Student: How does an antibody grip a site where greasy leucines and a tryptophan sit among charged lysines, arginine and glutamate? That is the problem posed by this largely helical patch of DNA polymerase III subunit psi from Bacteroidota.

The target is: MNTLDIQNPEQLFQSQKVFGSIALDNTFQTKVRVLVLHETATDLSEEDRGLAEKILGAAKVSTQEFLILNVFQESLSVHQAIQLYQPEVILVFSESKYTLGKNMSLPLFEILEIGGAKILRSVPLSVLPAHKNEREVLWKRLQTLFNLK

The starting antibody Fv is: VH: DVQLQESGPSLVKPSQTLSLTCSVTGDSDTDFTSSWIRKFPGNRLEYMGYVDFYEFEFYNPSLKSRISITRDTSKNQYYLDLNSVTTEDTATYYCANNGDGYWGQGTLVTVSA VL: DIVLTQSPATLSVTPGNSVSLSCRASQSVGPLSHWYQQKSHESPRLLIKFAGEKASGIPSRFSGSGSGTDFTLSINSVETEDFGMYFCQQDRGDLETFGGGTKLEIK

Co-folded model of the target and the binder:
């Protein structure tokens, strides 16, 4: 599931705890297994999108299992991302350790667990092709995140 | 314990392609860039290149377009192809995850007519 | 290319004495210098990584120091098993390079 469910008519009547009515209503869920966040002034280039697919493919995450979002300037907090998408994993490709919240510090290449989601910040996608050591650290973290052993 | 083992021919004729296989066995929780390194007579070591798990590749410019490094994750194997060899390619060839200190035993390849 | 120059080329030592091996880089590699030992008919063995961090299982008599362009491997009280070749290596970029080696031999 992805942002296409926002076009769903049931979302106009939303009964999520954020929107007023109290009910366990799974018809409004936009679940993704992996949420990929970046913050560039423009949409992600085709090259960087292909790189994200390549990286996640190595970790056995198919293109149907992840959603890429641009969180540039219109900040999406980690808690909002969890509420909206209920991901198992959030990958943040950003130079800024504060990308996902005013009071949230995302240390580089450290796995945090918040609200049932595991969160990892990496350097931006565009940096990885020239940075072998960062690719190696990222791979070790992806093995942990996805139990690849 | 991770074990790396090189295999392939020990004698190759000039102008042919040298093809070597690296087989990785044991507990392989070491994630790796799979590297090939060779040692010439006279103890000079030369880094040849790598392929990582994302399929990023690097090849030493001194080998230009003669070299190819590939992998088969289903077999846990890594391959070196070196085209158009000359006697100057005679060396002991190692596969390695040298950043983590894992090296194969090395295989001597002699290029001779 | 980053050239690593090792000195001396050969070092003769009586077991029990201490030695230092030098490696100089043609440009700064920060802490990204490493040391290997290679005995005859054996694979290289990682001794020191990141200039000063001993690899797993390496005896306490081995130590490394330096940063930038100048690096030193020290062996306190050389044992007979320590004789062989020693190489420094850098991996700052994709192209890794090795020094020419120092042969440690019995005096």
């Amino acid at each position: 599931m992805n942002t296409l469910d926002i076009q769903n008519p049931e979302q106009l009547f939303q009964s999520q705890k954020v929107f007023g009515s109290i009910a366990l209503d799974n018809t409004f869920q936009t679940k993704v297994r992996v949420l990929v966040l970046h913050e560039t002034a423009t949409d992600l280039s085709e090259e960087d999108r292909g790189l994200a697919e390549k990286i996640l493919g190595a970790a056995k995450v198919s293109t149907q299992e992840f959603l890429i979002l641009n969180v540039f300037q219109e900040s999406l907090s980690v808690h909002q991302a969890i509420q909206l998408y209920q991901p198992e994993v959030i990958l943040v490709f950003s130079e800024s350790k504060y990308t996902l919240g005013k009071n949230m510090s995302l240390p580089l290449f450290e796995i945090l667990e918040i609200g049932g989601a595991k969160i990892l910040r990496s350097v931006p996608l565009s940096v990885l092709p020239a940075h072998k050591n960062e690719r190696e650290v990222l791979w070790k973290r992806l093995q942990t995140l996805f139990n690849l052993k | 314990d991770v074990q790396l083992q090189e295999s392939g021919p020990s004698l190759v004729k000039p102008s042919q392609t040298l093809s070597l296989t690296c087989s990785v066995t044991g507990d392989s929780d070491t994630d790796f860039t799979s590297s090939w390194i060779r040692k010439f007579p006279g103890n000079r070591l030369e880094y040849m290149g790598y392929v990582d798990f994302y399929e990023f590749e690097f090849y030493n410019p001194s080998l230009k377009s003669r070299i190819s490094i590939t992998r088969d994750t289903s077999k846990n194997q890594y391959y070196l192809d070196l085209n158009s060899v000359t006697t100057e390619d005679t060396a002991t060839y190692y596969c390695a995850n040298n950043g983590d200190g894992y090296w194969g035993q090395g295989t001597l390849v002699t290029v001779s007519a | 290319d980053i050239v690593l120059t090792q000195s001396p080329a050969t070092l003769s030592v009586t077991p029990g004495n201490s030695v230092s091996l030098s490696c100089r880089a043609s440009q700064s590699v920060g802490p990204l210098s490493h040391w290997y030992q290679q005995k005859s008919h054996e694979s290289p063995r990682l001794l020191i990584k990141f200039a000063g961090e001993k690899a797993s299982g390496i005896p306490s008599r081995f130590s490394g120091s330096g940063s930038g362009t100048d690096f030193t491997l020290s062996i306190n009280s050389v044992e007979t098993e320590d004789f062989g070749m020693y190489f420094c290596q850098q991996d700052r970029g994709d192209l890794e390079t090795f020094g020419g080696g120092t042969k440690l031999e019995i005096k």

Tutor: All structures and outcomes here are computed, not measured by experiment. Numbering runs sequentially along each chain, without an antibody scheme, and residues not marked heavy-chain or light-chain are the target's. Each step is made on, and compared with, the best design so far, called the reference.

Student: Heavy-chain Phe32 has no stable target contact, and light-chain Leu32 grazes Asn133. How would heavy-chain Phe32→Arg with light-chain Leu32→Gly change the interaction?

Tutor: It likely wouldn't change it, so the starting design remains the reference. Neither new residue engages the target, and heavy-chain Asp100 loses its salt bridge to Lys140, apparently at little cost.

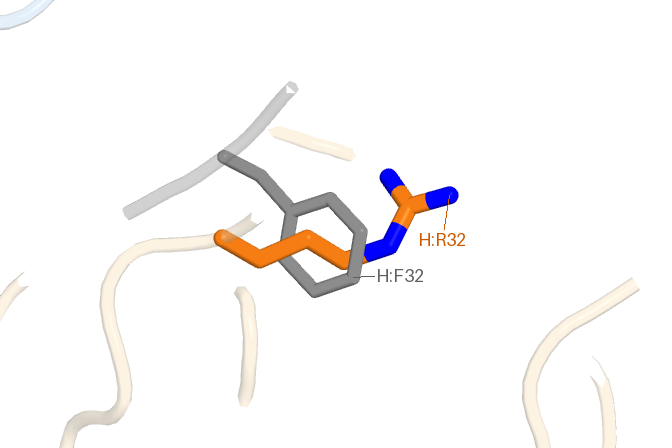
Heavy-chain Phe32→Arg, with the old side chain gray and the new orange; target residues, blue in close-ups, are too distant to appear here. The close-ups each come from a single predicted structure, whose polar contacts are dashed; the text goes by what most predictions agree on, which may be fewer bonds.

Student: Heavy-chain Asp29 has no steady partner. Heavy-chain Tyr54, in CDR-H2, lies against Ile55, Ala58, Arg135, Leu138, Trp139 and Leu142, and hydrogen-bonds to the backbone of Arg135 and Trp139. True or false: heavy-chain Asp29→Tyr with Tyr54→His strengthens binding.

Tutor: False; predicted binding gets far weaker. No reliable arrangement of the complex emerges. The smaller, more polar histidine may suit that hydrophobic pocket poorly, though either substitution could be responsible.

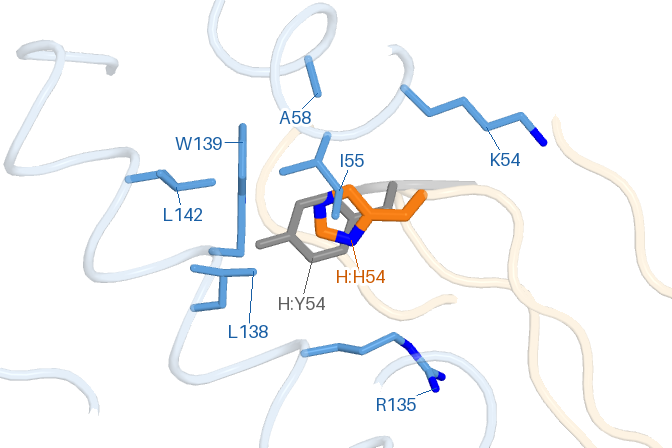
Heavy-chain Tyr54→His, with target residues including Ile55, Leu138, Trp139 and Leu142.

Student: So heavy-chain Tyr54 keeps its pocket, and light-chain Leu32 still brushes Asn133. Estimate whether heavy-chain Tyr54→Phe with light-chain Leu32→Tyr improves, impairs or maintains binding.

Tutor: It likely improves it, and both enter the reference. Phenylalanine keeps the pocket contacts without the hydrogen bonds, while the new tyrosine rests against Asn133. The gain could come from not burying a hydroxyl, from the added packing, or both.

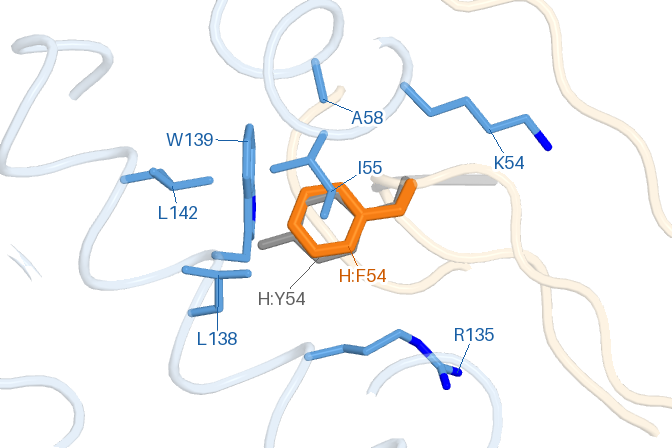
Heavy-chain Tyr54→Phe among target Ile55, Ala58, Arg135, Leu138, Trp139 and Leu142.

Student: Heavy-chain Phe54 now fills the pocket, and light-chain Glu96, in CDR-L3, forms a salt bridge with Lys132. Is heavy-chain Phe54→Tyr with light-chain Glu96→Asp an upgrade?

Tutor: No, it's a predicted downgrade. Tyrosine regains its hydrogen bonds and aspartate keeps the bridge, so the contacts don't explain the loss. Burying the hydroxyl or shortening the acid may carry a cost.

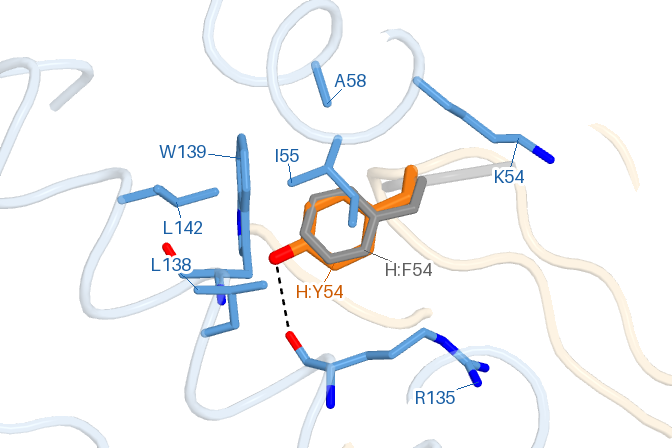
Heavy-chain Phe54→Tyr, with target Arg135, Trp139 and neighbouring residues.

Student: Heavy-chain Phe32 skims Lys140, heavy-chain Tyr50 leans on Lys132 and hydrogen-bonds to Arg135, and heavy-chain Phe53 covers Arg135, Glu136 and Trp139. How would heavy-chain Phe32→Arg, Tyr50→Gly and Phe53→Arg change the interaction?

Tutor: They would be expected to weaken it. Heavy-chain Arg32 and Gly50 make no lasting contact, and heavy-chain Arg53 keeps only Trp139. Light-chain Asp94 gains a bridge to Arg135, while heavy-chain Asp100 loses its own to Lys140. Lost aromatic packing is a plausible cause.

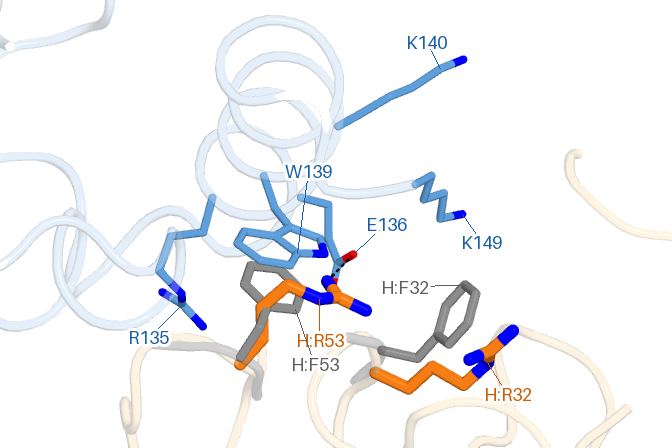
Heavy-chain Phe53→Arg and Phe32→Arg, with target Arg135, Glu136, Trp139 and Lys140.

Student: In CDR-H1, heavy-chain Asp29 still lacks a partner, and heavy-chain Asp31 hydrogen-bonds through its backbone to Trp139. True or false: heavy-chain Asp29→Thr with Asp31→Lys strengthens binding.

Tutor: True, predicted binding improves, and both are carried forward. The lysine keeps the backbone bond and adds packing against Trp139, while the threonine stays unengaged. That packing may help, as may removing negative charge near a lysine-rich surface.

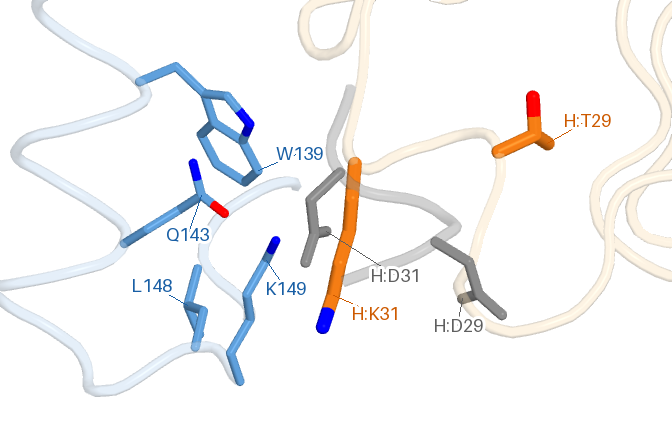
Heavy-chain Asp31→Lys and Asp29→Thr, with target Trp139, Gln143, Leu148 and Lys149.

Student: Heavy-chain Asp52 forms a salt bridge with Arg135, and the backbone of light-chain Asp91 bonds to Asn133. Is heavy-chain Asp52→Ala with light-chain Asp91→Ala an upgrade?

Tutor: No, it's predicted to be a sideways move, so the reference stands. The backbone bond survives, but Arg135 loses that bridge and its contact with heavy-chain Phe54. Light-chain Asp94 pairs with Arg135 instead, and heavy-chain Glu55 meets Lys54, which may compensate.

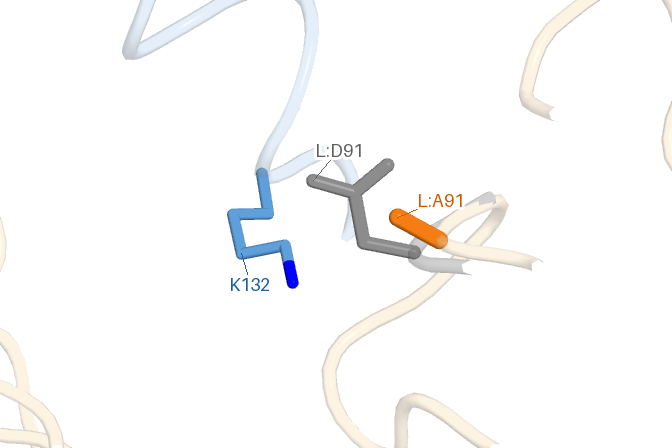
Light-chain Asp91→Ala beside target Lys132.

Student: Lys132 is held by the backbone of light-chain Gly93 and the charge of light-chain Glu96. What is your estimate for light-chain Gly93→Pro with Glu96→Lys?

Tutor: They likely impair binding severely. Proline loses the backbone bond, and the new lysine puts positive charge beside Lys132. Light-chain Asp91 picks up a bridge to Lys132, but hydrogen bonds from heavy-chain Thr33 to Glu136 and light-chain Arg92 to Asn133 disappear. Repulsion and a stiffened loop could both contribute.

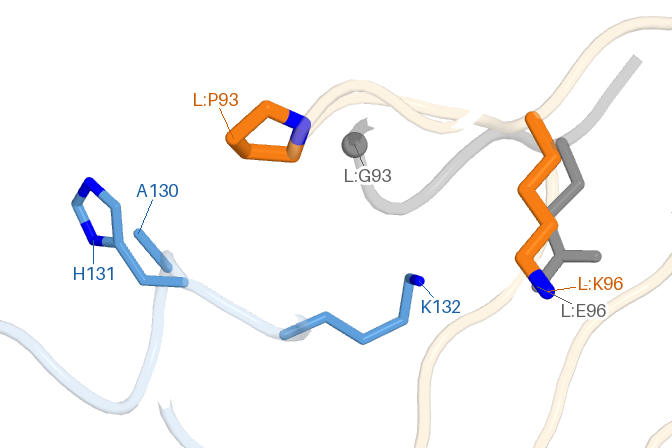
Light-chain Gly93→Pro and Glu96→Lys, with target Ala130, His131 and Lys132.

Student: Heavy-chain Lys31 bonds to and lies against Trp139, and heavy-chain Phe54 occupies the pocket. How would heavy-chain Lys31→Met with Phe54→Met change the interaction?

Tutor: They would weaken it greatly, by prediction. Heavy-chain Met31 hardly reaches Trp139, and heavy-chain Met54 sits against Leu51, Ile55, Leu128 and Arg135. The antibody shifts, making new CDR-H1 contacts but losing others with Glu136 and Asn133. A flexible side chain may not anchor the pocket as a flat ring does.

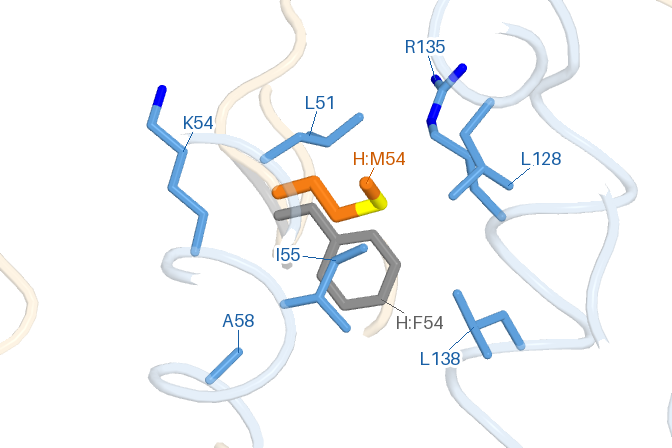
Heavy-chain Phe54→Met, with target residues including Leu51, Ile55, Leu128 and Arg135.

Student: Heavy-chain Phe53 spans Arg135, Glu136 and Trp139, and light-chain Glu96 pairs with Lys132. True or false: heavy-chain Phe53→His with light-chain Glu96→Trp strengthens binding.

Tutor: False; modelled binding gets much weaker. Histidine retains Glu136 and Trp139, even hydrogen-bonding to the former, but the new tryptophan finds no steady partner. The salt bridge goes, along with the backbone bonds of light-chain Asp91 and Gly93, suggesting that the acid helps seat CDR-L3.

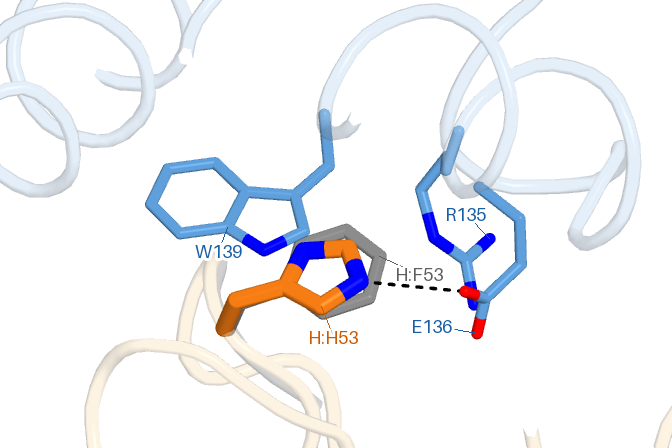
Heavy-chain Phe53→His, with target Arg135, Glu136 and Trp139.

Student: Heavy-chain Thr33 hydrogen-bonds to Glu136, heavy-chain Asp52 pairs with Arg135, and the light-chain Asp91 backbone bonds to Asn133. Are heavy-chain Thr33→Arg and Asp52→Tyr with light-chain Asp91→Tyr an upgrade?

Tutor: No, they're a large predicted downgrade, despite new contacts. The arginine bridges to Glu136 but presses against the like-charged Lys132. Heavy-chain Tyr52 meets Arg135 and Trp139, and light-chain Tyr91 adds a backbone bond to Lys132. Heavy-chain Phe53 and Phe54 both lose Arg135, so crowding and repulsion may outweigh the gains.

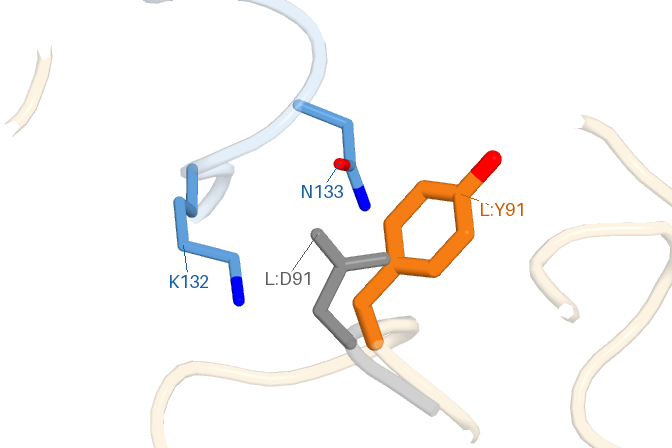
Light-chain Asp91→Tyr, with target Lys132 and Asn133.

Student: Heavy-chain Phe56 touches Leu51, Pro129 and Arg135. Light-chain Asp91 has its bond to Asn133, and light-chain Asp94 only brushes Lys132 and Arg135. Estimate the effect of heavy-chain Phe56→Ile with light-chain Asp91→Ser and Asp94→Glu.

Tutor: They likely improve binding, and all join the reference. Isoleucine keeps Leu51 and Arg135, the serine backbone bonds to both Lys132 and Asn133, and the longer glutamate reaches Ala130. Light-chain Arg92 loses its bond to Asn133. CDR-L3 may fit better overall, but no single substitution can take the credit.

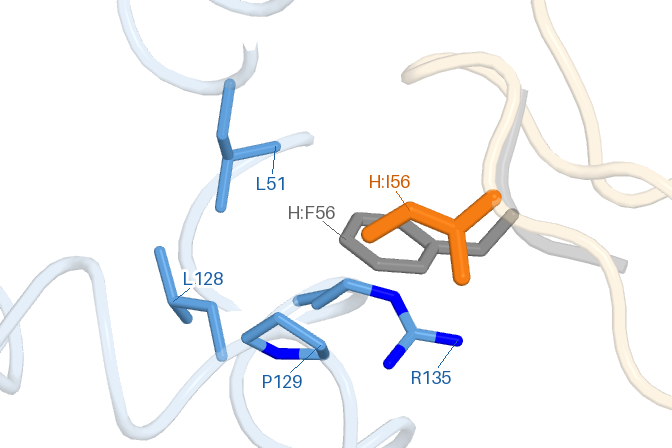
Heavy-chain Phe56→Ile, with target Leu51, Leu128, Pro129 and Arg135.

Student: Heavy-chain Asp52 still pairs with Arg135, and heavy-chain Phe54 still fills the pocket. How would heavy-chain Asp52→Lys with Phe54→Ile change the interaction?

Tutor: They would be expected to weaken it sharply, and the antibody can't be placed with confidence. Lysine may repel Arg135, and branched isoleucine may fill the pocket poorly.

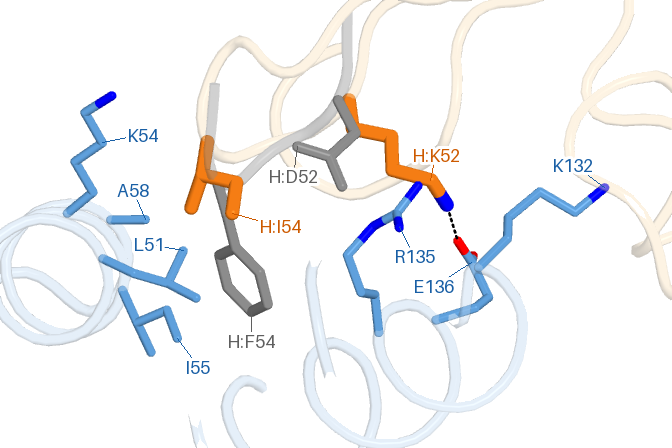
Heavy-chain Phe54→Ile and Asp52→Lys, with target residues including Ile55, Ala58, Lys132 and Arg135.

Student: Heavy-chain Lys31 now contacts Lys149 as well as bonding to Trp139, and heavy-chain Tyr50 engages Lys132 and Arg135. True or false: heavy-chain Lys31→Arg with Tyr50→Trp strengthens binding.

Tutor: False; computed binding gets weaker. Arginine lies along Trp139, Leu148 and Lys149 and bonds to Gln143. Tryptophan keeps Lys132 but loses the hydrogen bond to Arg135, while light-chain Ser91 releases Asn133 and light-chain Glu94 leaves Ala130. The bulkier ring may disturb CDR-L3.

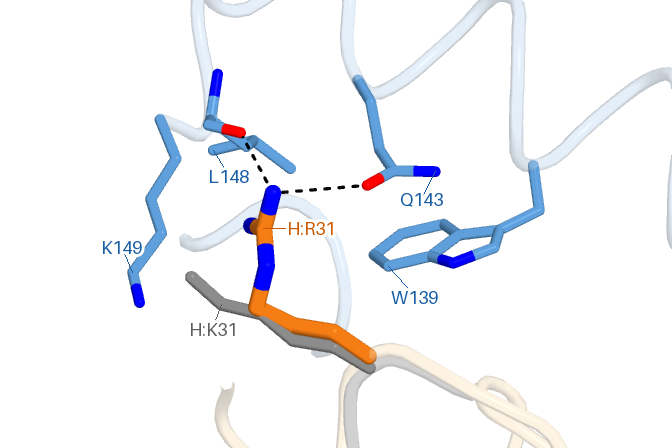
Heavy-chain Lys31→Arg, with target Trp139, Gln143, Leu148 and Lys149.

Student: Heavy-chain Thr33 bonds to Glu136, which heavy-chain Phe53 covers along with Arg135 and Trp139. Is heavy-chain Thr33→Val with Phe53→Tyr an upgrade?

Tutor: No, the prediction is a sideways move, and neither is kept. Valine loses the hydrogen bond, but tyrosine bonds to the Glu136 backbone while retaining Arg135 and Trp139, and light-chain Arg92 regains Asn133. These changes may cancel out.

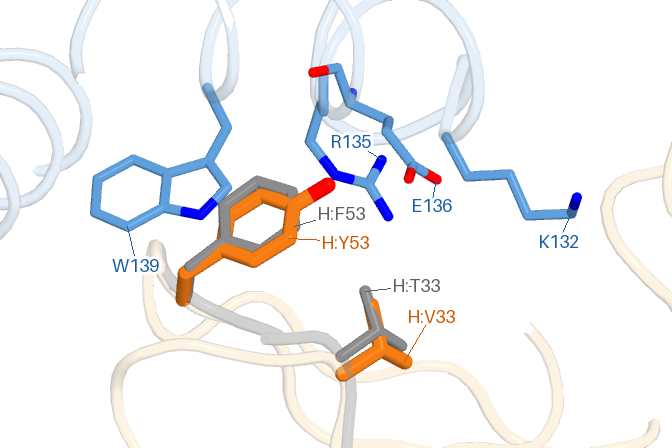
Heavy-chain Phe53→Tyr and Thr33→Val, with target Lys132, Arg135, Glu136 and Trp139.

Student: Heavy-chain Asp52 bridges to Arg135, and heavy-chain Ile56 rests on Leu51 and Arg135. Estimate whether heavy-chain Asp52→Tyr with Ile56→Glu improves, impairs or maintains binding.

Tutor: It likely impairs it greatly, leaving no trustworthy structure to inspect. Tyrosine may crowd Arg135, and glutamate would bring a charge beside the greasy Leu51.

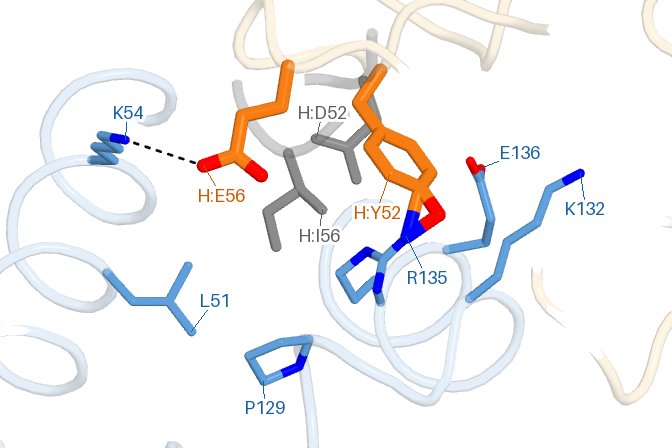
Heavy-chain Asp52→Tyr and Ile56→Glu, with target residues including Leu51, Pro129 and Arg135.

Student: Which design comes out best?

Tutor: The current reference, with far better predicted binding than the start. It carries heavy-chain Asp29→Thr, Asp31→Lys, Tyr54→Phe and Phe56→Ile, plus light-chain Leu32→Tyr, Asp91→Ser and Asp94→Glu.

Its sequence is: VH: DVQLQESGPSLVKPSQTLSLTCSVTGDSTTKFTSSWIRKFPGNRLEYMGYVDFFEIEFYNPSLKSRISITRDTSKNQYYLDLNSVTTEDTATYYCANNGDGYWGQGTLVTVSA VL: DIVLTQSPATLSVTPGNSVSLSCRASQSVGPYSHWYQQKSHESPRLLIKFAGEKASGIPSRFSGSGSGTDFTLSINSVETEDFGMYFCQQSRGELETFGGGTKLEIK

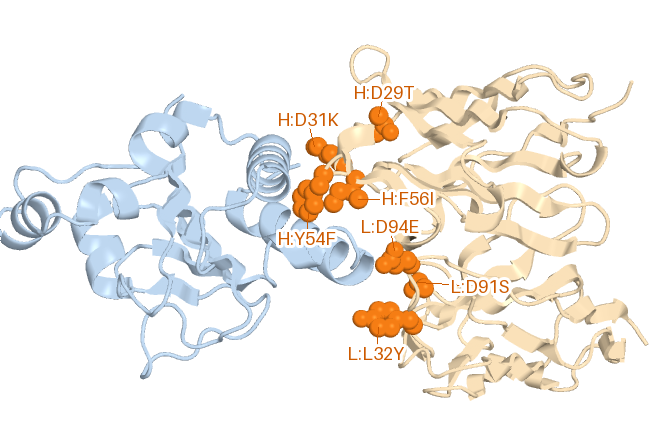
The final complex, with the target pale blue, the binder pale orange and side chains that differ from the start as orange spheres.

Student: What does this target want from a binder?

Tutor: The substitutions come in groups, so single-position preferences are inferences. The predictions favor a hydrophobic CDR-H2 core: phenylalanine at heavy-chain 54 in the pocket around Ile55, Leu138 and Trp139, phenylalanine or tyrosine at heavy-chain 53, and a nonpolar side chain at heavy-chain 56 against Leu51.

Around that core, they favor light-chain Glu96 and CDR-L3 backbone bonds holding Lys132, heavy-chain Tyr50 spanning Lys132 and Arg135, light-chain Tyr32 on Asn133, and heavy-chain Lys31 near Trp139 and Lys149. Heavy-chain 52 seems best kept small. Its salt bridge, like the hydrogen bond of heavy-chain Thr33, appears replaceable when other contacts compensate.

They disfavor positive charge beside Lys132 or Arg135, bulk at heavy-chain 52, loss of the acid at light-chain 96, and histidine, methionine or isoleucine at heavy-chain 54.